# Recognizing a DUF2795 domain with a helical minibinder

A protein surface that mixes hydrocarbon, charges and exposed backbone poses a chemical problem: a partner must cover the nonpolar patches while compensating the polar groups it strips of water. The target here, a DUF2795 domain-containing protein from unclassified Halobacteriales, presented such a surface to a 90-residue minibinder.

Target sequence: MRINDTYDAFEQTYSYPVDRETVIETMGDRTVESPHGTNETIAEILTRAETETYETSRDLCDVFAGHLSDQYIGRKFYDDRGDNVGTTPNTRT

Starting binder: SMVIEAIRDFAISFVKRPGPTAEEVADAIIYIIERAEKNASLMSRREMRRARDYIKMILYDYGNLEEILKVLEKKGKLKLYEDFIKRYAQ

Predicted structure:
């Protein structure tokens, strides 16, 4: 599925609010296509988030977009596999 | 804010298009960044991070980041992109 197909599926499939467990159970193994990189599953994307309940399809779509892998914006902006978050705070001079 | 809503509507409409060119993708990214930065006083850090997420969504759907970076560089916008992505990483 492309991203736009995924958004349509989120809107058409569920009554809201919906929990993450329901989304993972029903479509979590579906692959979101990215020709450049490794395709990700909906389960892989949503389990990166802390949010476990989605009040609207928009909320689910926004959580989904936010947790696509950061490799798609440039590895050097997340260069340590996410382990070094906050290692150089701006207050250090 | 109305700015992040306009950015979201633009990004979602963009990924509905079949087969954008690398030039069109780069222009969409530049538009989002410049719109967000021109209106920074009206946007929270969370909203800036969401604009970054929409850029990531567009790049995911295109699937060739290196091609887009080359186009951004040709347009003199690569530093603009890199600074924005790094600033709102978290």
């Amino acid at each position: 599925m492309r991203i736009n197909d995924t958004y349509d599926a989120f809107e058409q499939t569920y009554s809201y609010p919906v929990d993450r467990e329901t989304v993972i159970e029903t479509m979590g193994d579906r692959t979101v296509e990215s020709p450049h990189g490794t395709n990700e599953t909906i389960a892989e994307i949503l389990t990166r988030a802390e949010t476990e309940t989605y009040e609207t399809s928009r909320d689910l779509c926004d959580v989904f977009a936010g947790h696509l892998s950061d490799q798609y914006i440039g590895r050097k902006f997340y260069d340590d596999r996410g382990d070094n978050v906050g290692t150089t705070p701006n207050t250090r001079t | 804010s109305m700015v992040i809503e306009a950015i979201r509507d633009f990004a979602i409409s963009f990924v509905k298009r079949p087969g954008p060119t690398a030039e069109e993708v780069a222009d969409a990214i530049i538009y989002i960044i410049e719109r967000a930065e021109k209106n920074a006083s009206l946007m929270s850090r969370r909203e800036m991070r969401r604009a970054r997420d929409y850029i990531k969504m567009i790049l995911y759907d295109y699937g060739n980041l290196e091609e887009i970076l080359k186009v951004l560089e040709k347009k003199g916008k690569l530093k603009l992109y890199e600074d924005f992505i790094k600033r709102y990483a978290q």

Binding was never measured; all structures and effects described here were computed predictions. Each round mutated the template, meaning the best design so far. Residues belong to the binder unless labelled as the target's.

## Round 1: K56→A/L65→I

K56, in helix 3, hydrogen-bonded to the backbone of target G66 and L68, paired with target D70 and lay against target L68 and I73. L65, in helix 4, also touched target I73. In the double variant, the predicted interaction was greatly weakened, and the template stood. No reliable pose emerged. Losing the lysine's network was a plausible cause, although the mutations were not separated.

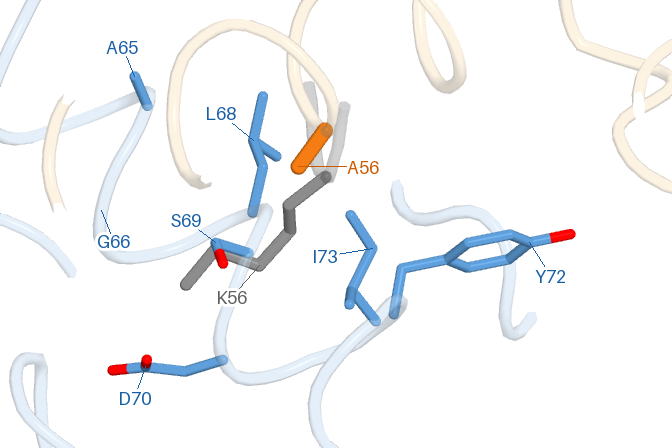
K56→A near target G66, L68, D70 and I73, with the old side chain gray, the new one orange and target residues blue. Each close-up shows one of several predicted models, with close polar atoms joined by dashes; only those that persist from model to model count as bonds in the text.

## Round 2: V15→I/I68→V

V15, in helix 1, hydrogen-bonded through its backbone to target R2; I68, in helix 4, had no persistent target contact. The variant was predicted to bind far more avidly and became the template. I15 kept the hydrogen bond and added packing against target I3, N4 and Y7, while V68 remained unengaged. The extra carbon at position 15 probably filled space at the interface, though I68→V may have contributed.

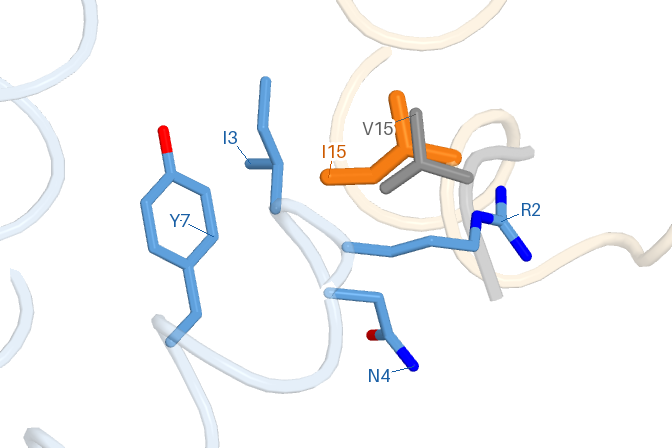
V15→I beside target R2, I3, N4 and Y7.

## Round 3: D53→N/D61→E

In helix 3, D53 rested on target G66 and D61 formed a salt bridge with target R2. Calculations indicated that the mutations strongly disfavored complex formation, and both were dropped. N53 touched target A65 and G66, and E61 kept the bridge. However, I15 lost its hold on target R2 and Y7, and Y60 on target E33, suggesting that one or both mutations disturbed the surrounding fit.

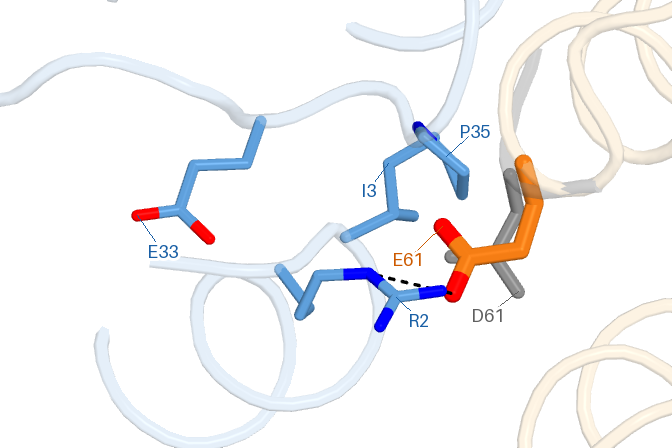
D61→E with target R2, I3, E33 and P35.

## Round 4: R8→E/R17→E

R8, in helix 1, bridged to target D62 and lay against target R58 despite their like charges. Loop residue R17 hydrogen-bonded through its backbone to target R2. Predicted affinity fell sharply, leaving the template unchanged. The complex could not be modelled with confidence. E8 may have repelled target D62, but either charge reversal could have mattered.

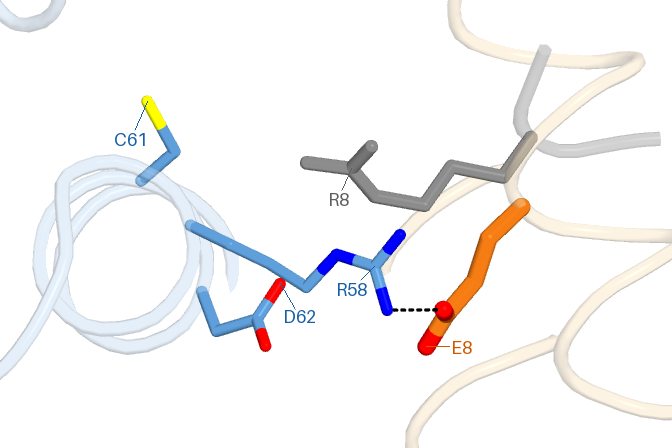
R8→E near target R58, C61 and D62.

## Round 5: Y60→I

Y60, in helix 3, nestled among target I3, V32, E33, S34, E40, L68 and Y72, hydrogen-bonding to the backbone of target V32 and E40. In the Y60→I variant, the modelled interaction was severely weakened, so tyrosine stayed. No dependable pose was found. Isoleucine presumably could replace neither the broad ring nor its hydroxyl.

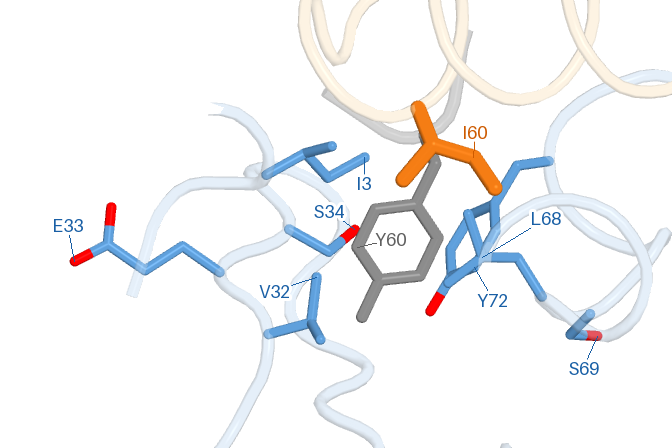
Y60→I among target I3, V32, E33, S34, L68 and Y72.

## Round 6: D53→E

D53, which rested on target G66, was lengthened by a methylene group. The variant was expected to bind far less avidly than the template and was discarded. E53 still touched target G66, so the contacts did not explain the loss. A close approach to glycine may tolerate little change in side-chain geometry.

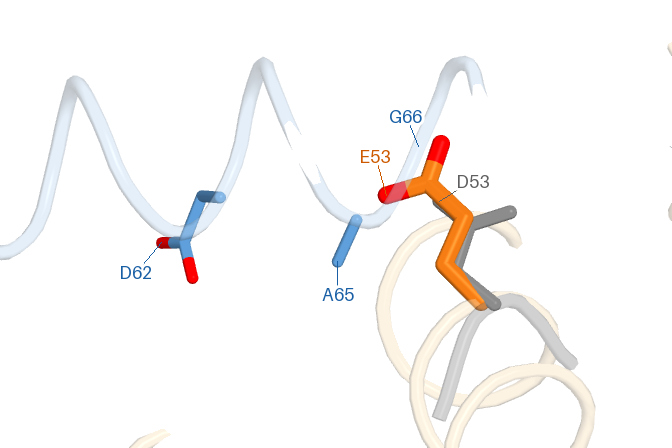
D53→E beside target D62, A65 and G66.

## Round 7: I15→H

I15 packed against target I3, N4 and Y7. Calculations indicated that histidine here strongly disfavored complex formation, and isoleucine was retained. The variant's placement was uncertain. A flat, polar ring probably suited this patch less well than branched hydrocarbon did.

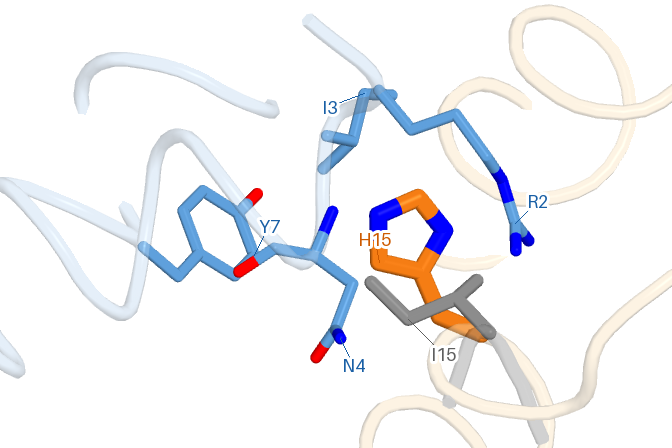
I15→H, overlaid on the template's pose, with target R2, I3, N4 and Y7.

## Round 8: E5→H

E5, in helix 1, formed a salt bridge with target R58. Predicted affinity for E5→H went down, and the template stood. H5 made no lasting target contact, probably because a shorter, mostly neutral side chain could not sustain the ion pair.

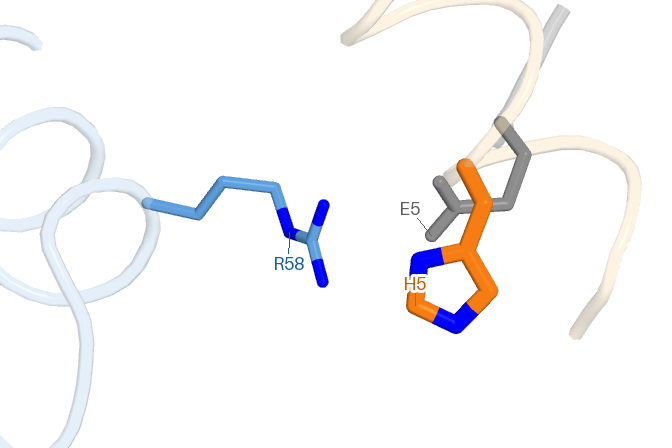
E5→H with target R58.

## Round 9: L59→F

L59, in helix 3, leaned on target I73. In the L59→F variant, the predicted interaction was weakened, so leucine remained. F59 touched target Y72 and I73, and R52 also reached target I73, but L65 lost that residue and Y60 lost target E33. The larger ring seemed to gain contact at its neighbors' expense.

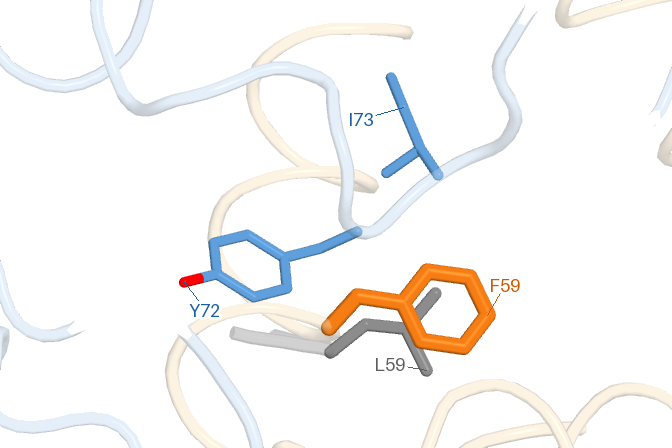
L59→F beside target Y72 and I73.

## Round 10: E5→W/I12→L

In helix 1, E5 paired with target R58 and I12 touched target Y7. The variant was predicted to bind much less avidly and was set aside. W5 lay against target R58, L12 still met target Y7, and K16 gained a bridge to target D8, while L59 lost target I73 and Y60 lost target E33. Removing the E5 ion pair probably hurt again, but the share due to I12→L was unresolved.

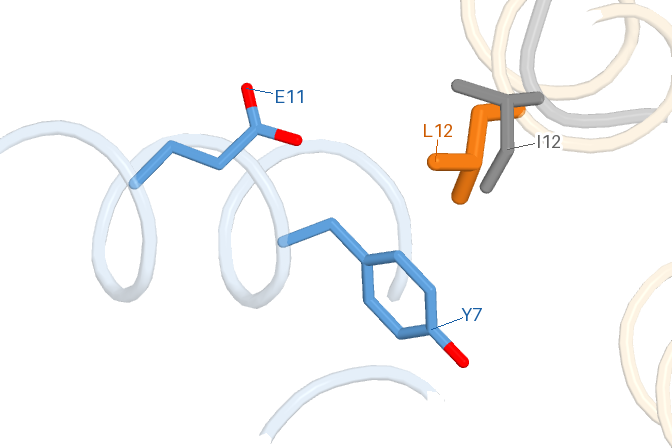
I12→L near target Y7 and E11.

## Round 11: F14→M

F14, in helix 1, had no consistent contact with the target. Calculations indicated that F14→M favored complex formation, and it entered the template. M14 likewise stayed off the target, and Y60 lost its contact with target E33. Neither observation explained the gain, which might have reflected packing within the binder.

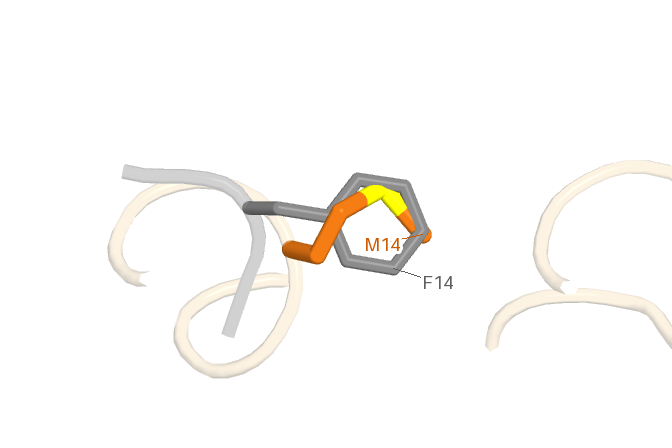
F14→M, with no target residue near enough to draw.

## Round 12: K70→E

K70, in helix 4, also lacked a regular partner on the target. Predicted affinity stayed about the same, and the mutation was not adopted. E70 was equally unengaged, which probably made the charge reversal tolerable.

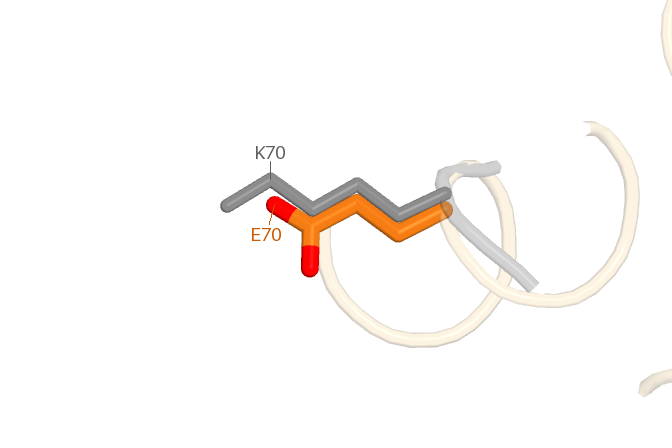
K70→E, with no target residue in drawing range.

## Round 13: K16→N

K16, in helix 1, lay against target N4 in the current template. In the K16→N variant, the computed interaction was weakened, so lysine was kept. N16 only grazed target N4, and R50 lost its hydrogen bond and packing with target D62. Asparagine may have lacked the necessary reach.

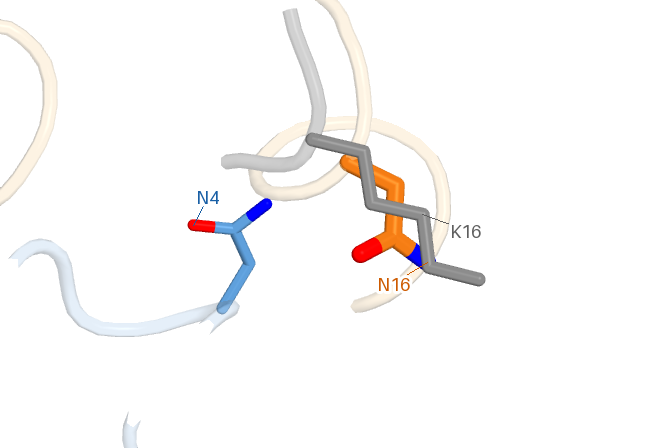
K16→N beside target N4.

## Round 14: R52→W/Y60→N

In helix 3, R52 brushed target I73 and F77, while Y60 occupied its pocket beside target V32 and E40. The variant was expected to bind far less avidly and was rejected. The binder shifted, with W52 against target I73 and N60 touching only target L68; K56, L59 and N64 also lost contacts. Given round 5, removing the tyrosine was the likelier cause.

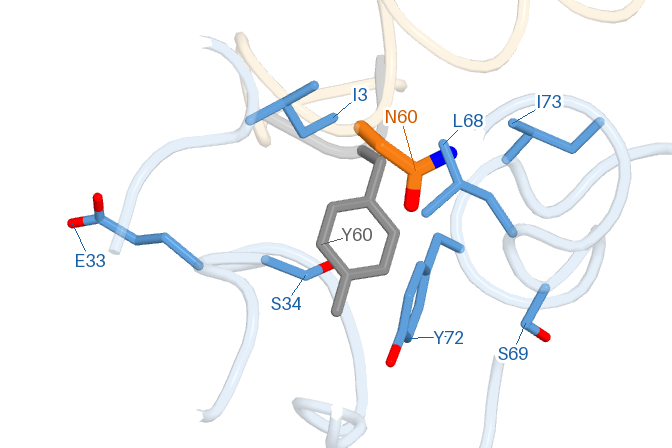
Y60→N among target I3, E33, S34, L68 and Y72.

## Round 15: R8→S

R8 bridged to target D62 and lay along target R58. Calculations indicated that R8→S strongly disfavored complex formation, and arginine stayed. S8 scarcely reached target R58. Although K16 gained a bridge to target D8, R50 lost target D62 and Y60 lost its hydrogen bond to target E40. Consistent with round 4, arginine's length and charge appeared to help seat the binder.

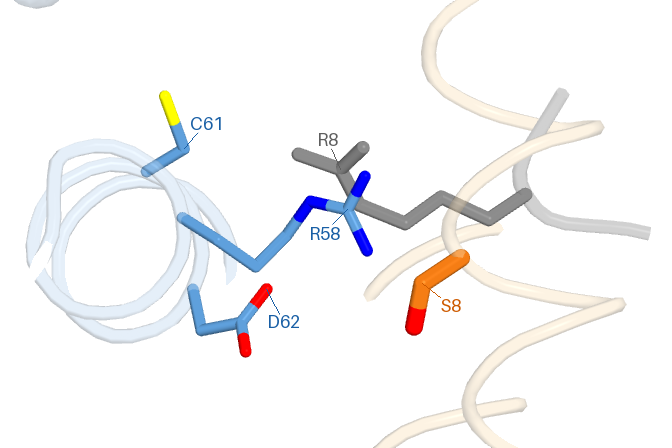
R8→S near target R58, C61 and D62.

## Round 16: R17→I

Loop residue R17 engaged target R2 through its backbone. Predicted affinity for R17→I went up, and the variant became the template. I17 preserved that hydrogen bond, Y60 regained target E33, and E82 lost target F77. Removing a positive charge near target R2 might have helped, though the contacts did not establish this. Round 4 could not test the idea, because R8 had changed too.

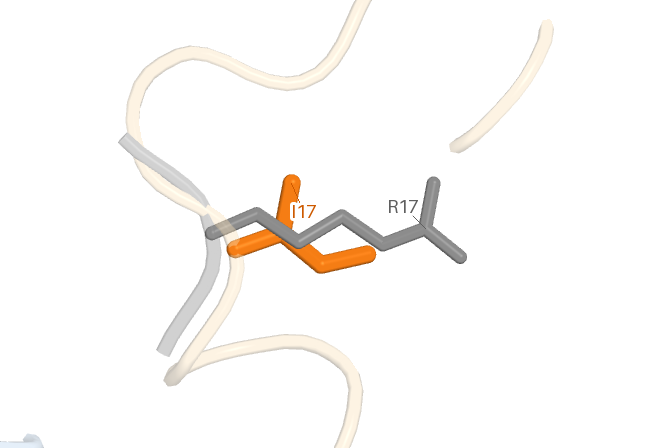
R17→I, with no target residue close enough to be shown.

## The resulting design

The best design carried F14→M/V15→I/R17→I/I68→V and was predicted to bind far better than the starting binder, through a confidently modelled interface.

Final binder: SMVIEAIRDFAISMIKIPGPTAEEVADAIIYIIERAEKNASLMSRREMRRARDYIKMILYDYGNLEEVLKVLEKKGKLKLYEDFIKRYAQ

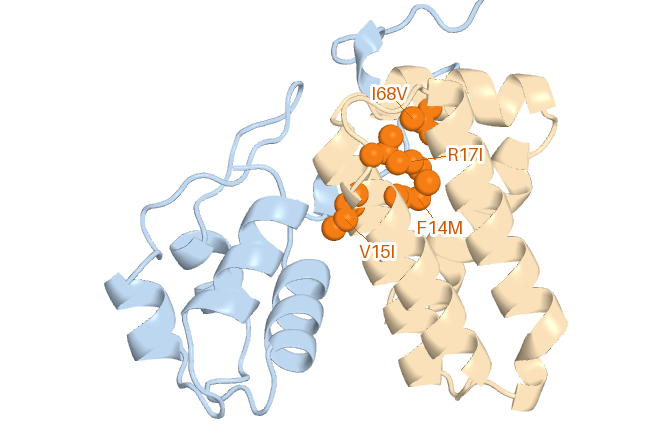
The final complex, with the target pale blue, the binder pale orange and the mutated side chains as orange spheres.

## What this target wants from a binder

The predictions favored an interface carried by helices 1 and 3. On helix 3, they favored tyrosine at 60, combining broad packing with hydrogen bonds to the target backbone, along with aspartate at 53 and leucine at 59. K56 and D61, paired with target D70 and R2, also appeared worth keeping, although neither was mutated alone.

On helix 1, they favored isoleucine at 15 against target I3, N4 and Y7, lysine at 16 against target N4, and complementary charges: E5 for target R58 and R8 for target D62. Methionine at 14 and isoleucine at loop position 17 helped for less evident reasons.

The changes to avoid, by these predictions, were replacing the tyrosine with smaller residues, breaking the helix 1 salt bridges, placing a polar ring at 15, and enlarging residues 53 or 59. A new local contact was a poor guide to predicted affinity unless the rest of the interface held.